An arginine projects from a strand of the AtuA-like ferredoxin-fold domain-containing protein, offering a long flank and a charged tip beside a histidine and a phenylalanine. This protein was the target for a helical minibinder of 69 residues. All structures were modelled, and every gain, loss or preservation of binding was judged by computation rather than measured.

Target sequence: MSDVLLCDYAHARAGDKGNILSVAVFAYDPEHYAWLARELTVERVAGCLAHRRIGTVRRFELPNLSGLNFVVENALEGGVNASPGIDRHGKSLSYALLDLRLPAPS

Starting binder sequence: SEQILIDTALARLEIAVEKLRLKKKLRLKKIKKGLEGIKKMMKEKYPDSEDLKEFIRLFKEVKELEKQQ

The predicted pose of the binder on its target:
Amino acid sequence: MSDVLLCDYAHARAGDKGNILSVAVFAYDPEHYAWLARELTVERVAGCLAHRRIGTVRRFELPNLSGLNFVVENALEGGVNASPGIDRHGKSLSYALLDLRLPAPS
Amino acid sequence: SEQILIDTALARLEIAVEKLRLKKKLRLKKIKKGLEGIKKMMKEKYPDSEDLKEFIRLFKEVKELEKQQ
């Protein structure tokens, strides 16, 4: 089973309105939304972000937009690994997700 | 929550504007119906919100950019 890069199948955009830390992910092709929802699980996203100490992850499904939104709850502002501020975590979150490898769509 | 739905819709519109400005072909037909539904909900529940103002501005920009394609 071959893997593919998420960035070849989806857009991602970090949410930076107010103090909400989130990443929205949208399939380029609406026909791939089912694959995206099946493969891009909370577990994969949380694992991808585990070293960032950003809290727990919830997923919201928006099939009418061919998209998913991953919201980080209980994010640790500053954290013990206080590299760039929380506003920079938003951009790096989208890049981290887009580098994920997932099983190829059927 | 409704705020997550609204934020996600705004993100979708922002991506659409960005891609259309780069002359990328987008498959927007299905999502426009979803976006119209979200706009209706915001107009009914949050008519004075800054999020609705931004949504309308972005959605108008998407439509204008599509005409230029």

Every edit was made in the binder, and each trial was compared with the baseline, the best design up to that point.

In the first trial, predicted affinity following I15V and I31L turned out lower. Val15, on the binder's first helix, still met the target's His11, Arg13 and Phe26, and Leu31, on the second, still met the target's Leu65. The partners were unchanged, although the shorter valine may have filled its space less well.

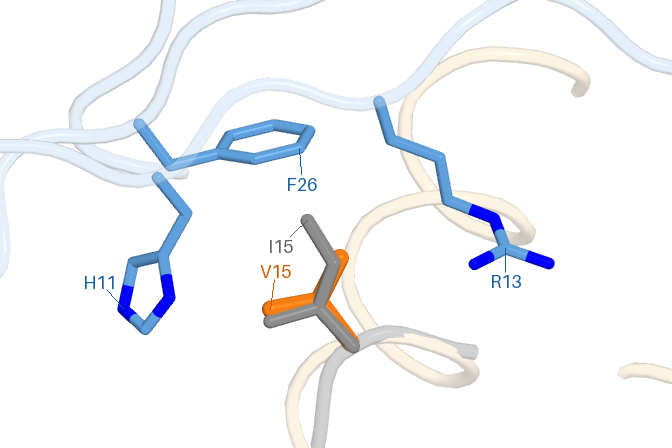
I15V beside the target's His11, Arg13 and Phe26, with the old side chain gray, the new one orange and target residues blue. Dashes in these pictures mark polar contacts in a single prediction; only those that persist from model to model count as bonds in the text.

After K19G and E54A, the binder was predicted to hold on about as tightly as the baseline. Glycine gave up Lys19's contact with the target's His11, which therefore seemed dispensable. Position 54, on the third helix, had no lasting contact either way.

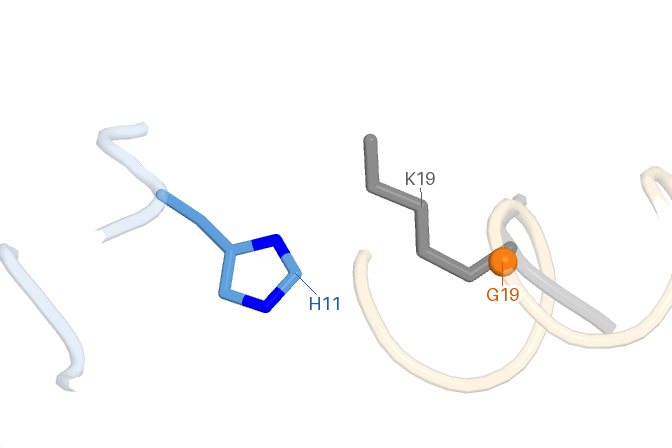
K19G beside the target's His11.

D7E with K30Y appeared to impair modelled binding. Both positions had only grazed the target; now Glu7 lay against the target's Lys17, and Tyr30 against its Pro30. These closer contacts did not explain the loss.

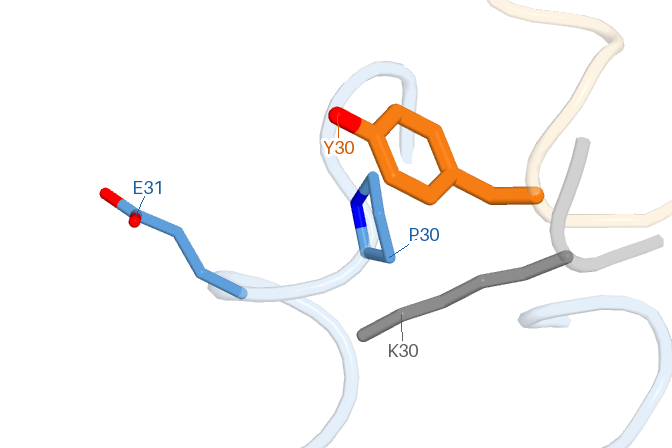
K30Y beside the target's Pro30 and Glu31.

With T8Y and L10Y, affinity was expected to fall sharply, and no reliable bound arrangement emerged. Thr8 had nestled against the target's Phe26 and Leu62 and hydrogen-bonded to its Asn69, while Leu10 merely brushed the target's Lys17. A tyrosine ring at position 8 probably needed more room than was available.

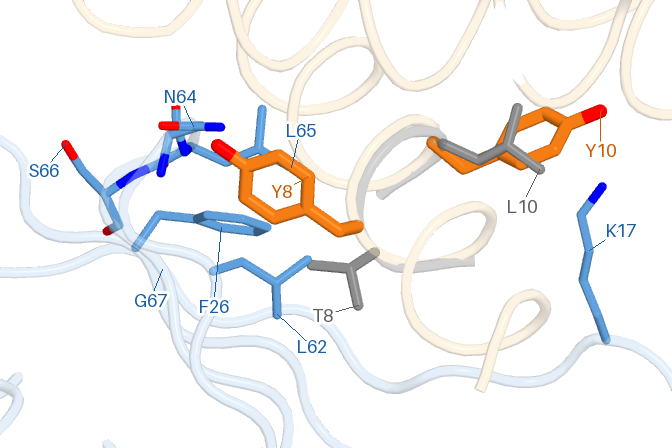
T8Y and L10Y laid onto the earlier design's pose, near the target's Lys17, Phe26 and Leu62.

Computed affinity following I15F and E54D came out lower. Phe15 reached the target's Tyr28 but left its Arg13, and the binder's Lys19 lost the target's His11. Since position 54 stayed clear of the interface, a poorly fitting ring was the likelier cause.

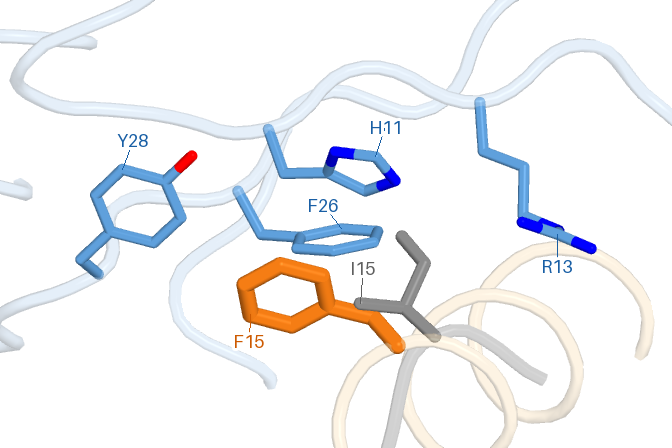
I15F among the target's His11, Arg13, Phe26 and Tyr28.

After I31T and D48N, the modelled grip was about as tight as the baseline's. The smaller, polar Thr31 only skimmed the target's Asn64 and Leu65, so Ile31's hydrophobic contact with that leucine apparently mattered little. Loop position 48 made no stable contact before or after.

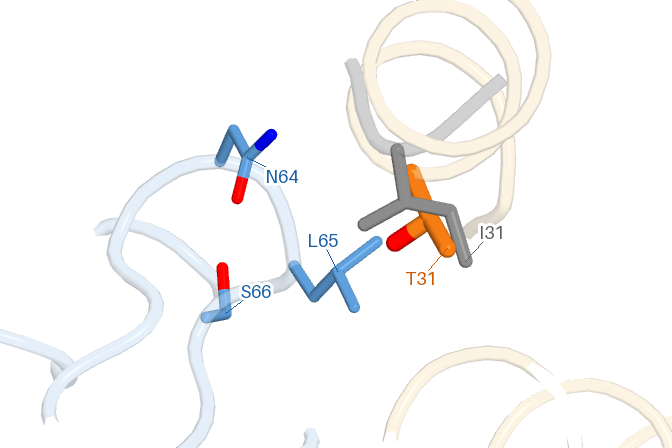
I31T beside the target's Asn64, Leu65 and Ser66.

A9K with D51S appeared to impair predicted binding severely, leaving the binder without a dependable placement. Asp51, on the third helix, had formed a salt bridge with the target's Lys17, which neutral serine could not replace. Ala9 had lain just within reach of the target's Leu65, a hydrophobic neighbor ill suited to lysine. Either edit could have been responsible.

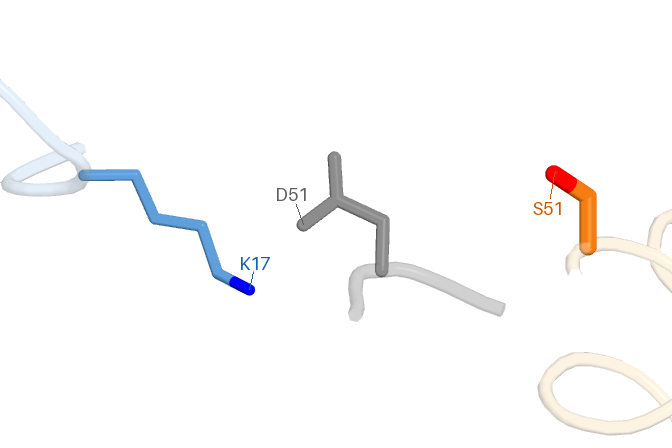
D51S laid onto the earlier design's pose, beside the target's Lys17.

Given L10K and E18S, affinity was expected to decrease. Ser18 lost the salt bridge from Glu18 to the target's Arg13, and Lys10 lost leucine's faint contact with the target's Lys17. The missing charge pair offered the simpler explanation, though it was not tested alone.

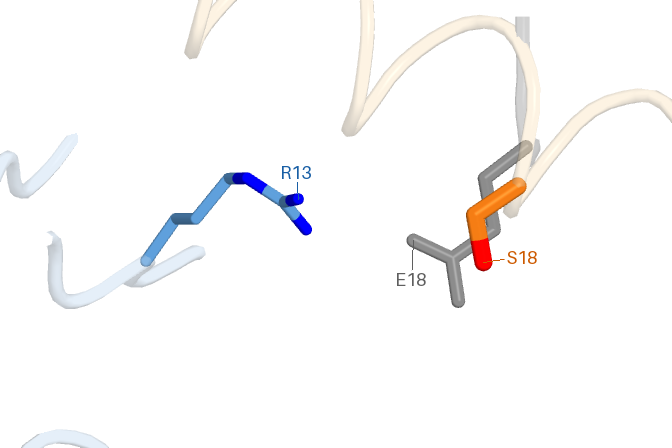
E18S beside the target's Arg13.

Predicted affinity following I15A and E54P turned out far lower, with no credible complex. Alanine removed most of the side chain that had rested on the target's His11, Arg13 and Phe26. Proline, which lacks a backbone hydrogen-bond donor, may also have disturbed the third helix.

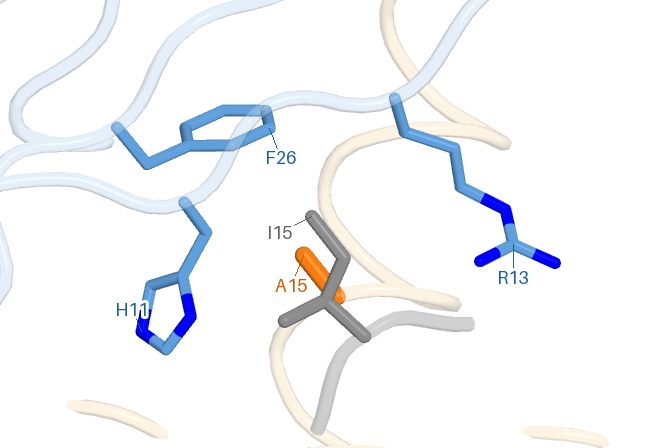
I15A laid onto the earlier design's pose, near the target's His11, Arg13 and Phe26.

After I4V and T8S, the binder was predicted to hold on more tightly than the baseline. Val4 kept the target's Phe60 and Asn69 but released its Val71. Ser8 kept the target's Leu62 and the hydrogen bond to Asn69 but released Phe26, while the binder's Leu5 lost the target's Leu62. Each edit removed a methyl group, perhaps letting the first helix settle more comfortably against the strands. Both were carried into the new baseline.

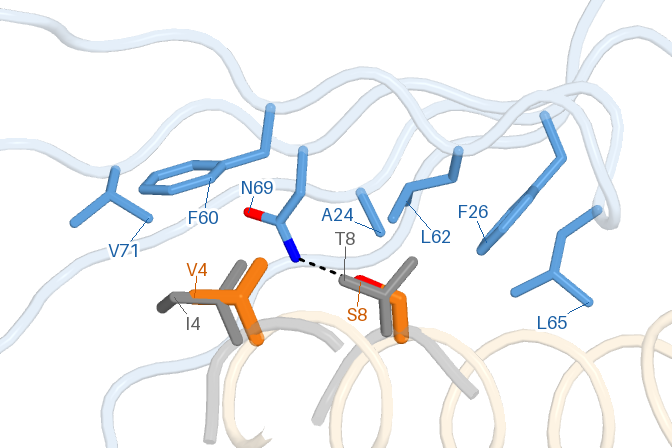
I4V and T8S near the target's Phe26, Phe60, Leu62, Asn69 and Val71.

L35A with I38E appeared to damage computed binding badly, and the binder could no longer be placed with confidence. Both original side chains had extended from the second helix onto the target's Leu65. Shrinking one and charging the other may have spoiled that hydrophobic patch or the binder's own packing.

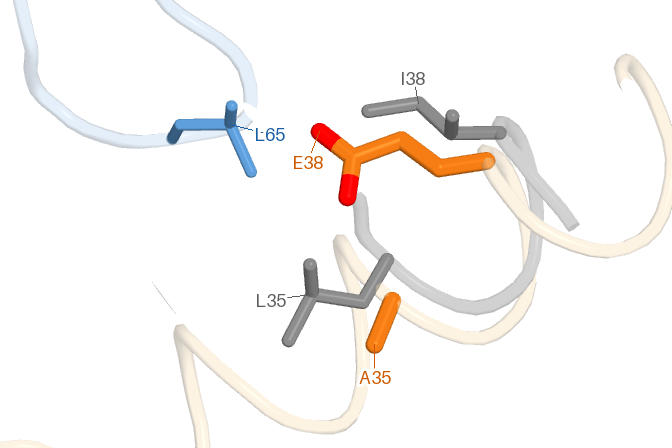
L35A and I38E laid onto the earlier design's pose, beside the target's Leu65.

With S8W and R27L, affinity was expected to drop steeply, and the bound arrangement was uncertain. Tryptophan could not reproduce the compact hydroxyl that bonded to the target's Asn69, and its bulk recalled the earlier tyrosine. Leucine, however, also removed the charge with which the binder's loop residue Arg27 had paired with the target's Asp29.

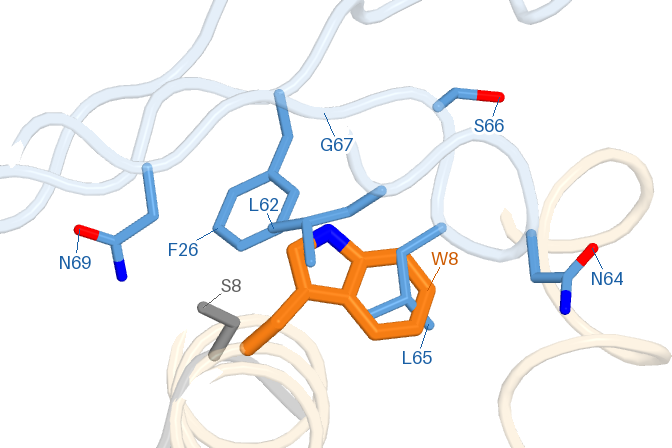
S8W laid onto the earlier design's pose, near the target's Phe26, Leu62 and Asn69.

Modelled affinity following R12F and I15M was lower. Phe12 lay on the target's Phe26, as arginine had. Met15 retained the target's His11 but lost its Arg13 and Phe26, suggesting that a flexible, unbranched chain fitted less well than isoleucine.

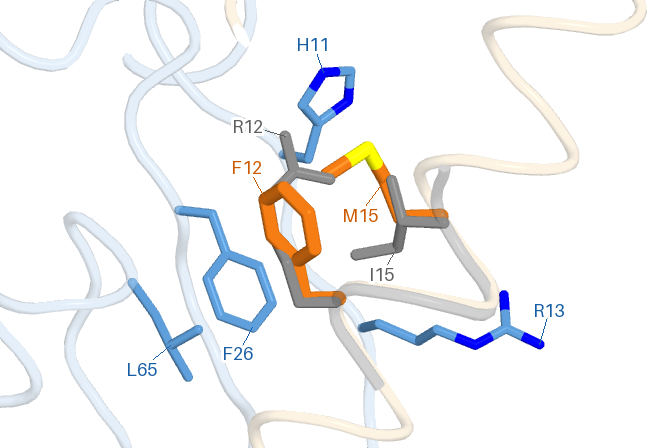
R12F and I15M near the target's His11, Arg13, Phe26 and Leu65.

After R12Y and I38P, the predicted hold was tighter than the baseline's. Tyr12 spanned the target's Phe26 and Leu65. The binder's Ile31, Leu35 and new Pro38 no longer packed against that leucine, and its Ala11 left the target's Phe26. The aromatic ring plausibly took over hydrophobic contact from the second helix, although proline may have contributed by reshaping that helix. Both edits joined the baseline.

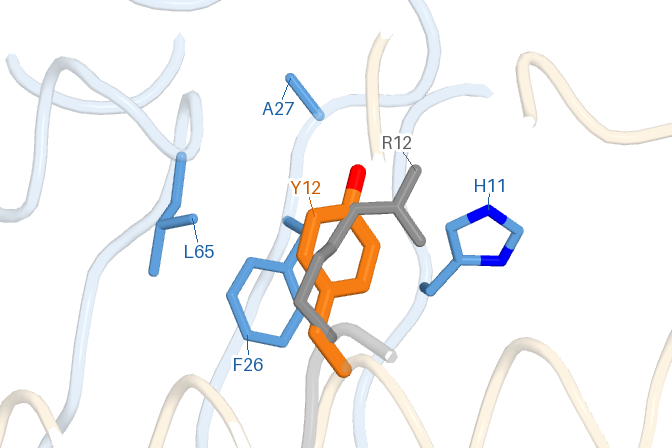
R12Y near the target's His11, Phe26, Ala27 and Leu65.

E14G with L26I appeared to have no real effect on predicted binding. Glu14 had formed a salt bridge with the target's Arg13 but also sat near its negatively charged Asp16, so glycine may have removed an attraction and a repulsion together. Loop position 26 just grazed the target's His11 in both forms.

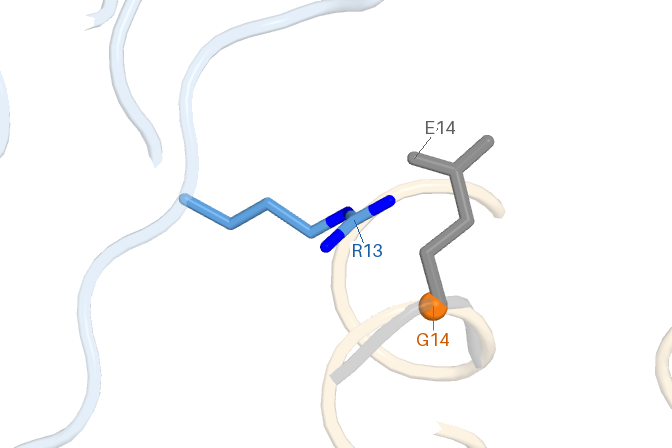
E14G beside the target's Arg13.

Given D7N and K19R, affinity was expected to decrease greatly. In this baseline, Asp7 formed a salt bridge with the target's Lys17; neutral Asn7 instead hydrogen-bonded to that residue's backbone. Arg19 kept lysine's contact with the target's His11. Elsewhere, the binder's Ser8 and Leu35 regained the target's Leu62 and Leu65, respectively, but its Arg27 lost the bridge to the target's Asp29. The forfeited charge pairs probably outweighed the recovered packing.

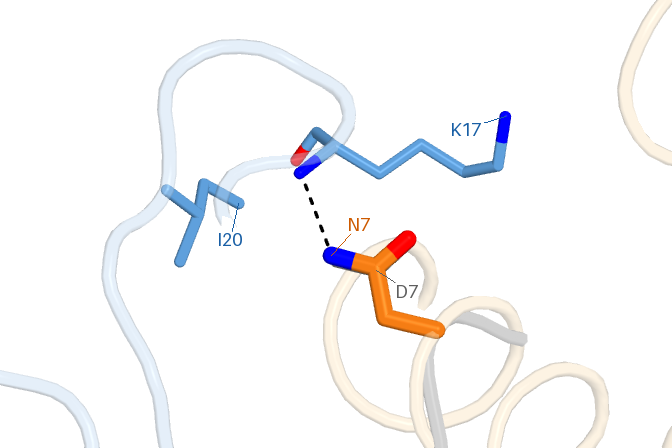
D7N beside the target's Lys17 and Ile20.

The best design overall thus carried I4V, T8S, R12Y and I38P. Its predicted binding was far better than that of the starting design, and its interface was modelled with confidence.

Final binder sequence: SEQVLIDSALAYLEIAVEKLRLKKKLRLKKIKKGLEGPKKMMKEKYPDSEDLKEFIRLFKEVKELEKQQ

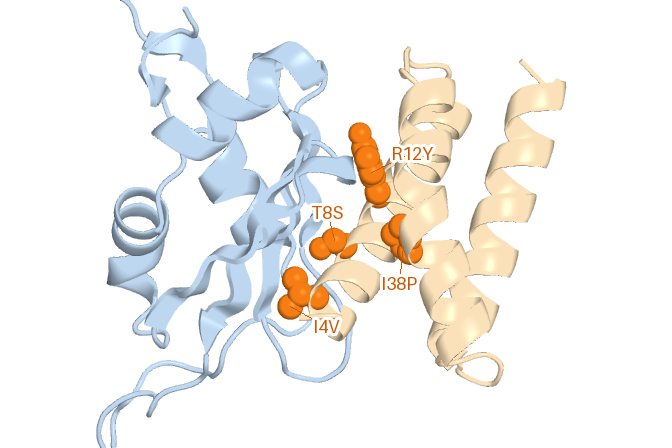
The final complex, with the target pale blue, the binder pale orange and side chains that differ from the start as orange spheres.

Because edits came in pairs, individual preferences remained inferences. The predictions favored an interface carried by the binder's first helix: valine at position 4 against the target's Phe60, a small hydroxyl at 8 for its Asn69, tyrosine at 12 across its Phe26 and Leu65, and isoleucine at 15 against its His11, Arg13 and Phe26. Around these, they favored complementary charges, with the binder's Asp7 and Asp51 facing the target's Lys17, Glu18 facing the target's Arg13, and Arg27 facing the target's Asp29. The binder's side chains at 14, 19 and 31 seemed less important. The changes to avoid, as far as the predictions went, were large rings at position 8, smaller, bulkier or unbranched replacements for Ile15, and removal of the charges at 7, 18, 27 or 51.